A nanobody against a VapC family toxin

Let's begin with a tyrosine. It sits on a helix of our target, offering a broad aromatic ring among greasy side chains, with glutamates and lysines nearby. The target is a VapC family toxin of a type II toxin-antitoxin system, from Cytophagales, and our binder is a nanobody of 119 residues. Every structure and every effect on binding you meet here comes from computation, and none from a laboratory measurement.

Here is the target: MYLLDTNVIIDYCNSKLPIQARVYIEKLEPAISFITVIELFAGIGISKEEKTILEKFVELSLVYDKIGSDIIDTTIKIRIKSKAKLPDCIIAATAIVHNLVLLTRNVDDFKNIEGLHVINPHIL

And here is the starting nanobody: QVQLVESGGGLVQAGGSLRLSCAASGSISRINVMGWYRQAPGKQRELVAAINNGGNTKYADSVKGRFTISRDNAKNTVYLQMNSLKPGDTAVYYCNLDLFRGGKIYDYWGQGTQVTVSS

Here is the predicted structure of the unmutated complex.
Amino acid sequence: MYLLDTNVIIDYCNSKLPIQARVYIEKLEPAISFITVIELFAGIGISKEEKTILEKFVELSLVYDKIGSDIIDTTIKIRIKSKAKLPDCIIAATAIVHNLVLLTRNVDDFKNIEGLHVINPHIL
Amino acid sequence: QVQLVESGGGLVQAGGSLRLSCAASGSISRINVMGWYRQAPGKQRELVAAINNGGNTKYADSVKGRFTISRDNAKNTVYLQMNSLKPGDTAVYYCNLDLFRGGKIYDYWGQGTQVTVSS
């Protein structure tokens, strides 16, 4: 199972992913962090059509919206050791605690986080 | 491409039970929800129950506690267990599949199966 971040979901729903990446994602049940839900809908310039599609995607996804001590402790460790911003630390900690591969276009934002496996679906 | 095949409808007395099945043929995205809608004569089609690929369920208030939706992802099949049936449950029941493919939502419907509950 894979954890999808905001840019991958947007690129999927806007048909910006190549065919092999779309097939890859469509074979797996999507998981997302509550941080990603916030980012999807807090953006400037989202159209009514885009909002409807993204709402459906979230409805069909497994959402990690509960924060336990394991995620908190892991987020703290990541925050201390890296320059990653707090939202990215929470996303990374969610992936690590739940043994998920993180799908993101912005691999550089996560590359120095120990114990995290990151894939850019655009270059599969 | 995707075909939905329903079964399990029929005539039953009030208080009885029926189990509906719907199998999806073809290759379907794992980003989907399957469900059941019903339409009684002279009424609009209404949601009965839905289940996504991860097993999250949604029920109409009128069927909560009496109906149970489930799915077998290996067979791409959804089931509706209908217990404690009432004459008001009489309707044509339609299988529905919404899925994402290529970033777009596609909507598929079965032909419907009649459920008749006699008093």
């Amino acid at each position: 199972m894979y954890l999808l971040d905001t840019n991958v979901i947007i690129d999927y729903c806007n048909s910006k992913l190549p065919i092999q990446a779309r097939v890859y994602i469509e074979k797996l049940e999507p998981a997302i962090s509550f941080i990603t839900v916030i980012e999807l809908f807090a953006g400037i310039g989202i159209s009514k059509e885009e909002k409807t599609i993204l709402e459906k995607f979230v409805e069909l996804s497994l959402v990690y919206d509960k924060i336990g001590s394991d995620i908190i402790d892991t987020t703290i460790k990541i925050r201390i050791k890296s320059k990653a911003k707090l939202p990215d630390c929470i996303i990374a900690a969610t992936a690590i605690v739940h043994n998920l591969v993180l799908l993101t276009r912005n691999v550089d934002d996560f590359k120095n986080i120990e114990g995290l496996h990151v894939i850019n679906p655009h270059i599969l | 491409q995707v075909q939905l095949v329903e079964s399990g409808g029929g005539l039953v007395q009030a208080g009885g039970s029926l189990r509906l099945s719907c199998a999806a043929s073809g290759s379907i995205s794992r980003i989907n929800v399957m469900g059941w809608y019903r339409q009684a004569p002279g009424k609009q089609r209404e949601l009965v129950a839905a289940i996504n690929n991860g097993g999250n369920t949604k029920y109409a208030d009128s069927v909560k506690g009496r109906f149970t939706i489930s799915r077998d992802n290996a067979k791409n099949t959804v089931y509706l267990q209908m217990n404690s049936l009432k004459p008001g449950d009489t309707a044509v029941y339609y299988c529905n599949l919404d899925l994402f493919r290529g970033g777009k939502i596609y909507d598929y419907w079965g032909q419907g199966t009649q459920v008749t509950v006699s008093s």

We number straight along each chain, without an antibody numbering scheme. Our tyrosine is the target's Y12, and it forms a hydrophobic patch with I25, P30, I53, F57 and L60. The nanobody covers this patch with I31 from its CDR1 loop and F100 from CDR3. Around it, the binder's D98 makes a salt bridge with the target's K56, while backbone groups of the binder hydrogen-bond to the target's S15, E26 and E29. We compare each mutant with the parent sequence, meaning whichever design leads at that moment.

1. We start with N53Q in CDR2 and G102N in CDR3, and the mutant ranks about level with the parent sequence. The longer glutamine rests against the target's E29, which the asparagine only grazes. Position 102 keeps its backbone hydrogen bond to the target's E26 but gives up the one to S15. Elsewhere, the binder's R30 and G103 gain hydrogen bonds to the target's K27 and Y12. Gains and losses may simply cancel, and we keep neither edit.

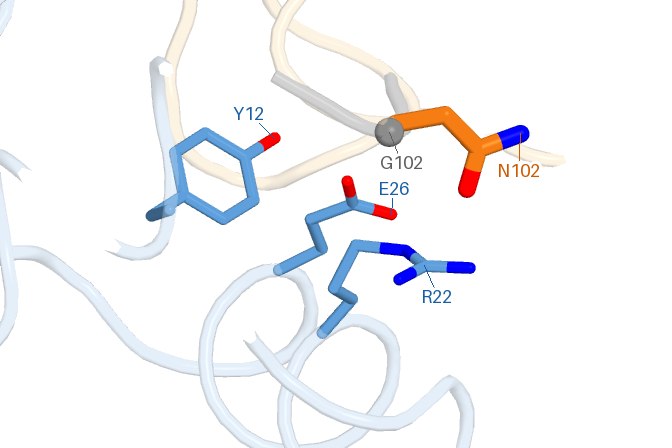
G102N beside the target's Y12, R22 and E26, with the old side chain in gray, the new one in orange and target residues in blue. Here and below, any dashes link polar atoms that lie close in one sampled model; only those that persist from model to model count as bonds in the text.

2. Next comes I105L in CDR3, which is predicted to boost binding. Both side chains lie against the target's K56, whose long hydrocarbon stem makes a reasonable partner for a greasy residue. The binder's R30 also picks up a hydrogen bond to the backbone of the target's K27, but that bond appears in the first mutant too, without a net benefit. Perhaps leucine, branching farther from the backbone, fits the lysine more comfortably, though the contacts don't settle it. L105 joins the parent sequence.

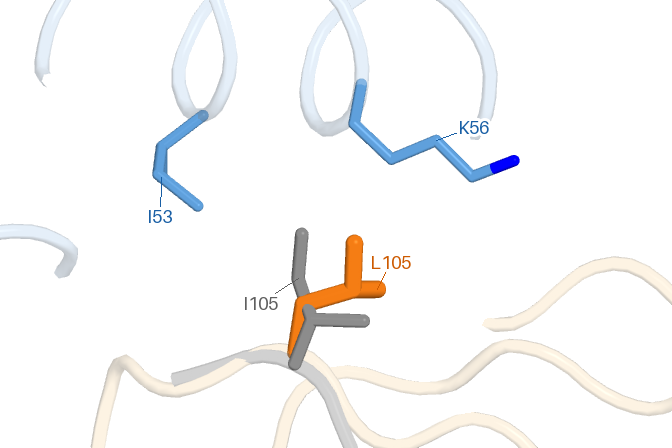
I105L with the target's I53 and K56.

3. Now take D98Y together with G103M, both in CDR3. This mutant ranks far worse, and the prediction cannot place it reliably on the target. In the parent sequence, D98 pairs its negative charge with the target's K56, something a tyrosine cannot do. G103 just skims the target's Y12, C13 and E26, where a methionine would need much more room. Either edit could be responsible, and we drop both.

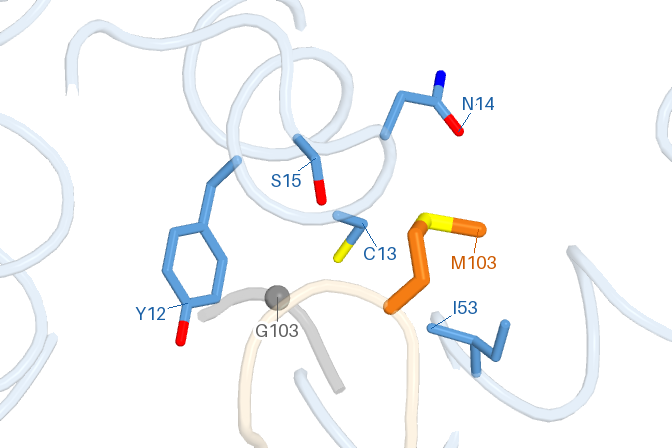
G103M among the target's Y12, C13, N14, S15 and I53.

4. At the same two positions, D98P with G103Y is predicted to diminish binding sharply. Again there is no trustworthy arrangement of the complex to inspect. Proline removes the charge that faces the target's K56 and constrains the backbone, while tyrosine puts a large ring where there was only a hydrogen. We still cannot separate the two effects, and the parent sequence stands.

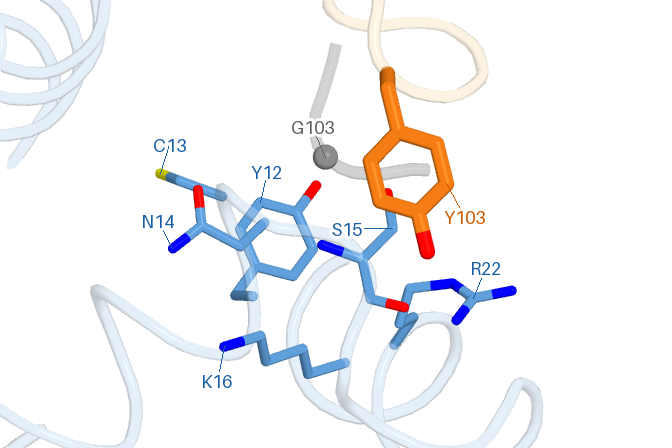
G103Y, laid onto the earlier design's pose, with the target's Y12, C13, N14, S15, K16 and R22.

5. What about G103I alone? It ranks far worse, with no dependable binding pose, even though the salt-bridging D98 is left in place. So a bulky residue at 103 is enough to do the damage. The likely reading is that this glycine lets CDR3 pass close to the target's Y12 and C13, or bend in a way other residues resist. That could account for the previous two mutants as well, leaving the value of D98 unresolved. We keep the glycine.

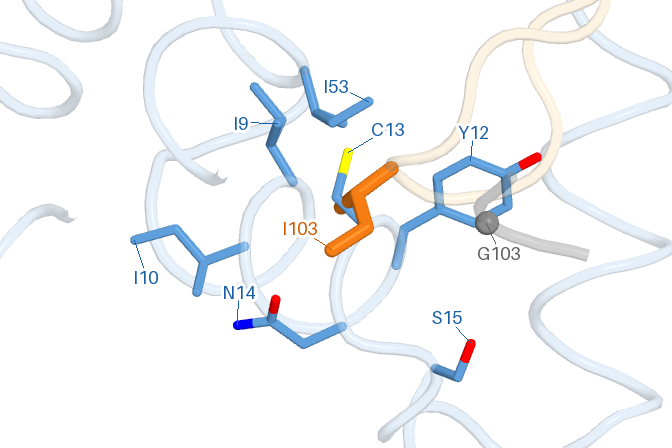
G103I, laid onto the earlier design's pose, with the target's I9, I10, Y12, C13, N14, S15 and I53.

6. We move to V33E in CDR1 with G54N in CDR2, and predicted binding falls steeply. The complex no longer takes a convincing form, so we reason from the parent sequence. There, V33 leans on the target's L60, a poor neighbor for a charged glutamate. G54 hydrogen-bonds through its backbone to the target's E29, and adding a side chain might disturb that approach. Both explanations are plausible, and neither edit goes forward.

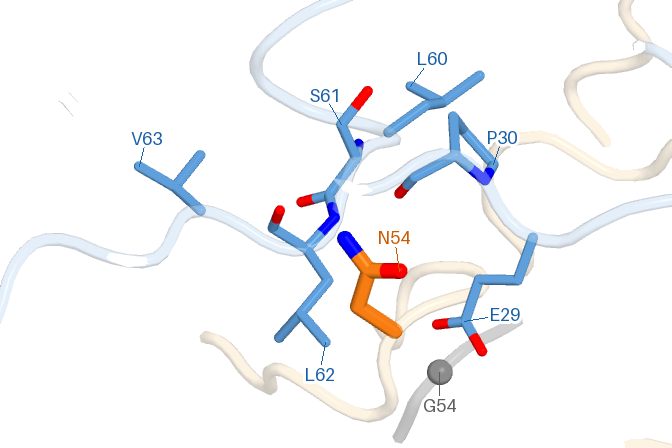
G54N, laid onto the earlier design's pose, with the target's E29, P30, L60, S61, L62 and V63.

7. Back in CDR3, R101P ranks far below the parent sequence. The arginine only brushes the target's Y12 and E26, yet with proline the pose becomes too uncertain to read. Notice where we are: between F100 and G102, both of which engage the target. Proline restricts the backbone and lacks an amide hydrogen, so it may distort the loop that positions those neighbors. R101 stays.

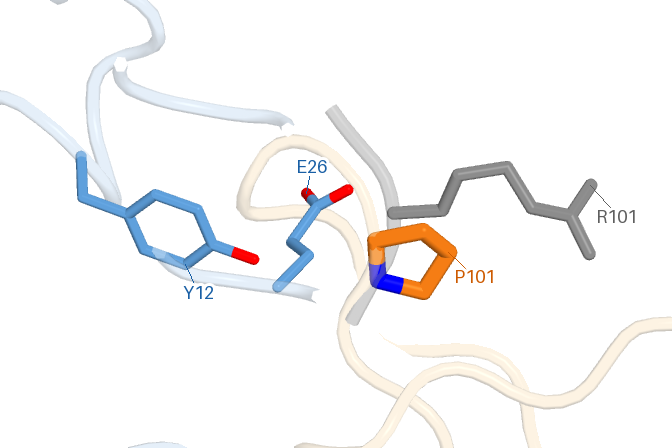
R101P with the target's Y12 and E26.

8. One residue earlier, F100T is predicted to diminish binding greatly. The phenylalanine nestles among the target's Y12, I53, K56, F57 and L60, and the threonine mutant finds no credible way to sit on the target. A small, partly polar side chain presumably leaves that hydrophobic space unfilled. Because this is a single edit, we have good reason to regard F100 as an anchor, and we retain it.

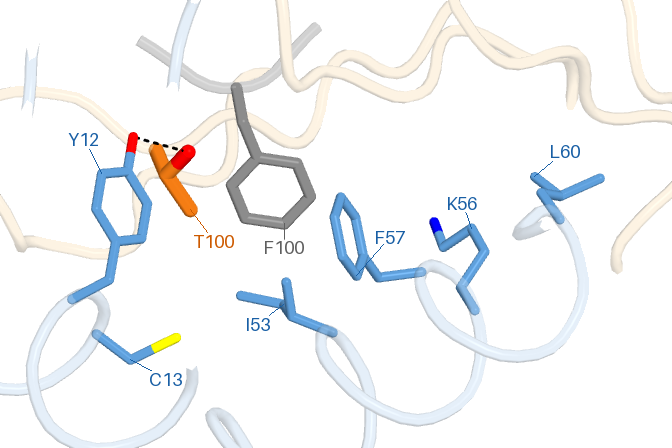
F100T among the target's Y12, C13, I53, K56, F57 and L60.

9. With R101N, the ranking is essentially unchanged. Asparagine makes the same glancing contact with the target's Y12 and E26 as arginine. Over in CDR2, the binder's N53 takes over from G54 in hydrogen-bonding to the target's E29. So the arginine's length and charge seem dispensable, which supports the idea that proline's trouble lies in the backbone. The parent sequence remains as it is.

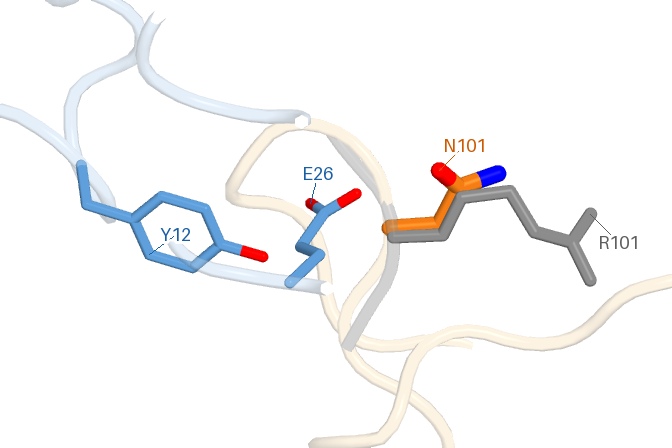
R101N with the target's Y12 and E26.

10. The edit N52T, in CDR2, is predicted to boost binding by a wide margin. The asparagine sits at the fringe of the target's E29, E59, L60 and S61, and the threonine is only in faint contact with E59 and L60. No new bond at this position explains the gain. Threonine might steady the loop, or its methyl group might suit the nearby leucine, but those are guesses. We carry T52 forward.

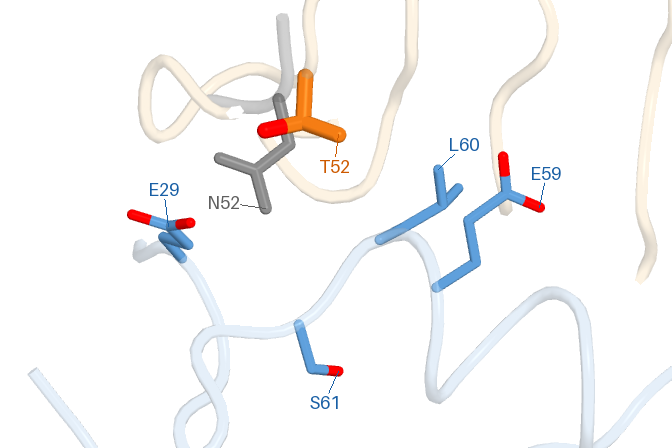
N52T with the target's E29, E59, L60 and S61.

11. Now G103A, in CDR3, and this mutant ranks worse. In the current parent sequence, the glycine's backbone hydrogen-bonds to the target's Y12. Alanine instead presses against that tyrosine and bonds through its backbone to the target's E26, while the binder's G102 loses its bond to S15. Even a methyl group apparently shifts the loop. The penalty is milder than with isoleucine, as we would expect if space is tight, and G103 stays.

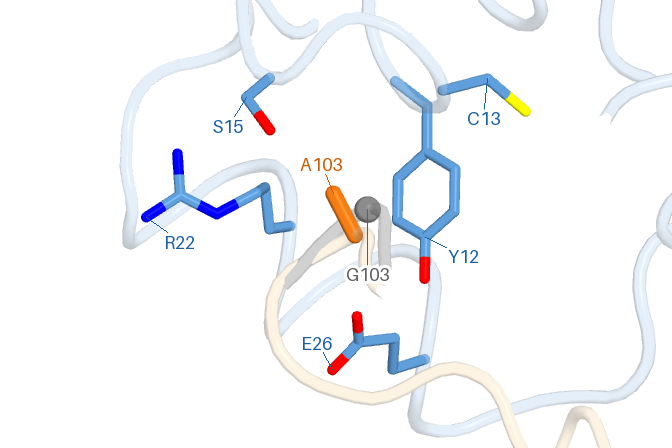
G103A with the target's Y12, C13, S15, R22 and E26.

12. Turning to CDR1, R30N is predicted to diminish binding. Both residues make a backbone-to-backbone hydrogen bond with the target's E26, bond to the backbone of K27, and touch K27 and L28. The contacts therefore offer no explanation. Losing a positive charge near the target's glutamates is one possibility. We set this mutant aside.

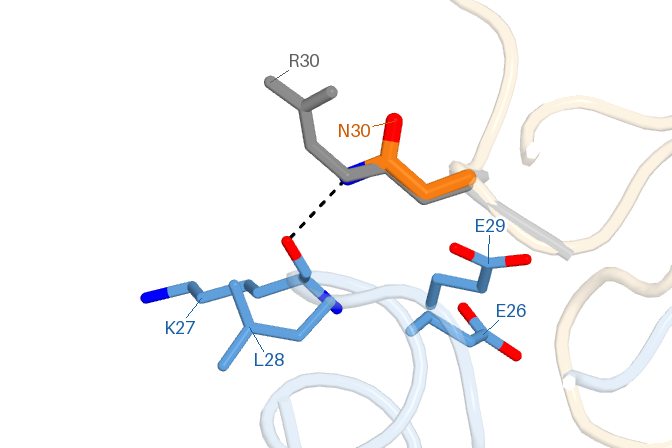
R30N with the target's E26, K27, L28 and E29.

13. Pair S29T in CDR1 with N56R in CDR2, and the mutant ranks better. Threonine rests on the target's E26 just as serine does. At position 56, the asparagine has no lasting contact, but arginine reaches across to form a salt bridge with the target's E29, hydrogen-bond to the backbone of L60 and S61, and lie along L62. A long, positive side chain suits this mix of acid and exposed backbone. The binder's G102 loses its bond to S15, evidently an affordable loss here. Arginine is the likelier contributor, though neither edit is tested alone, and both enter the parent sequence.

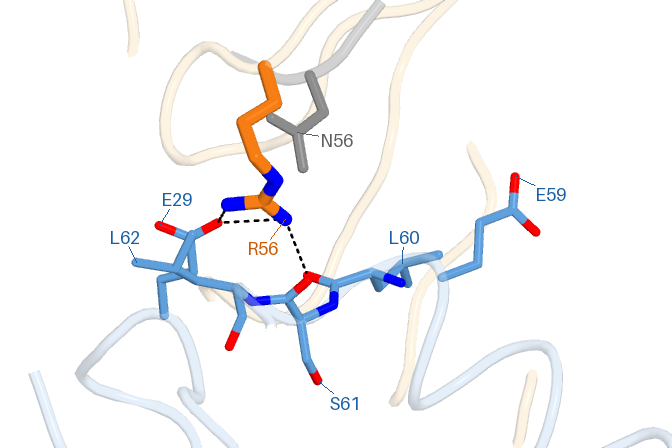
N56R with the target's E29, E59, L60, S61 and L62.

14. R30N returns alongside its neighbor I31L, and together they are predicted to boost binding. N30 keeps the hydrogen bonds to the target's E26 and K27 but lets go of L28. Leucine, like isoleucine, covers the target's Y12, E26, P30 and L60, and it trades F57 for I25. The binder's T52 also settles against L60. Since R30N alone ranks worse, it is tempting to credit a better fit of leucine in the hydrophobic patch. But the parent sequence has changed since then, and I31L is never tested separately. We keep the pair.

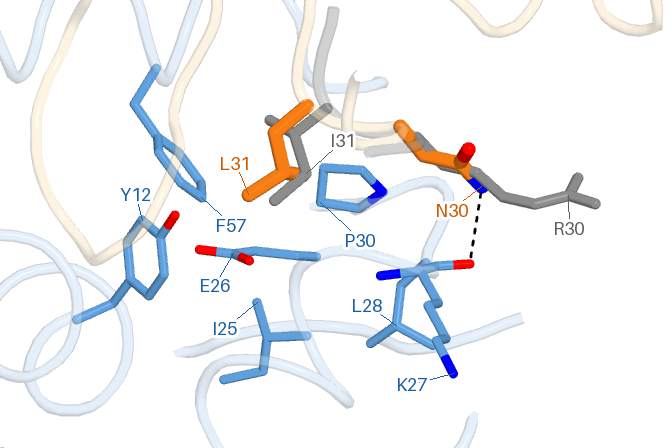
I31L and R30N with the target's Y12, I25, E26, K27, L28, P30 and F57.

15. Then there is T29V in CDR1, which ranks worse than the parent sequence. Valine has nearly the shape of threonine and touches the same target residue, E26. The binder's N53 even gains a hydrogen bond and closer contact with the target's E29, so the contacts don't explain the decline. Threonine's hydroxyl may be more at home than a methyl group beside a glutamate and water. We keep T29.

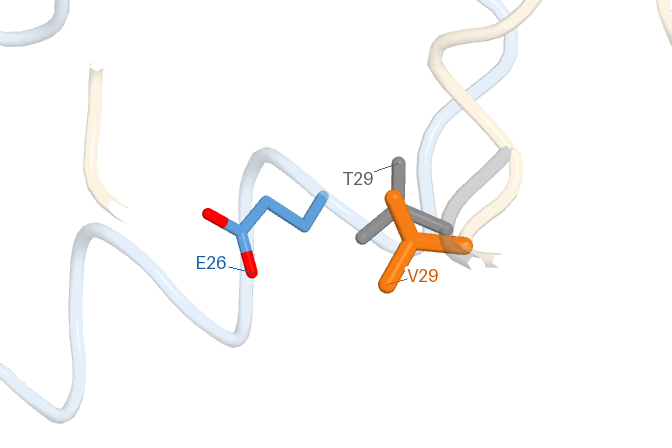
T29V with the target's E26.

The best design overall is thus mutant 14, carrying S29T, R30N, I31L, N52T, N56R and I105L. It ranks far better than the start, and its interface is predicted with confidence.

Here is its sequence: QVQLVESGGGLVQAGGSLRLSCAASGSITNLNVMGWYRQAPGKQRELVAAITNGGRTKYADSVKGRFTISRDNAKNTVYLQMNSLKPGDTAVYYCNLDLFRGGKLYDYWGQGTQVTVSS

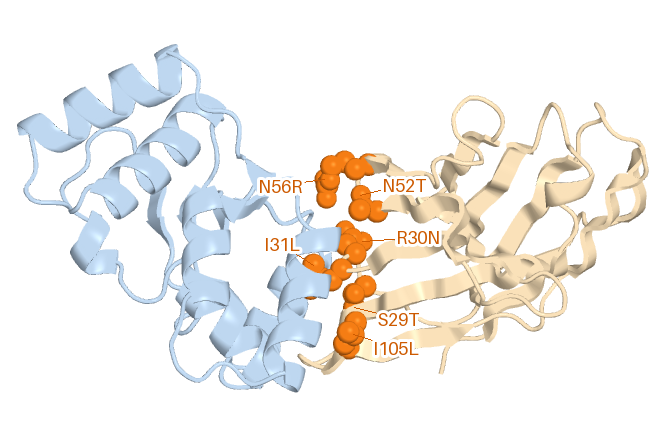
The whole final complex, with the target in pale blue, the binder in pale orange and the side chains that differ from the start as orange spheres.

So what does this target want? The predictions favor a hydrophobic center: the binder's F100 among the target's Y12, I53, F57 and L60, supported by L31 and V33. At the rim, they favor designs with a long, positive R56 reaching the target's E29, and with L105 beside the target's K56. D98 supplies a salt bridge to that lysine, although its worth is not isolated. Threonine is strongly preferred to asparagine at the binder's position 52, for reasons that remain unclear, and is preferred to valine at 29.

Backbone matters too. The binder's N30 and G102 hold the target's E26 through their main chains, G54 holds E29, and G103 holds Y12. The predictions favor leaving glycine at 103, where even alanine carries a cost. They argue against proline at 101, against a small polar residue in place of F100, against asparagine at 30 as a lone edit, and against combining a charge at 33 with a side chain at 54.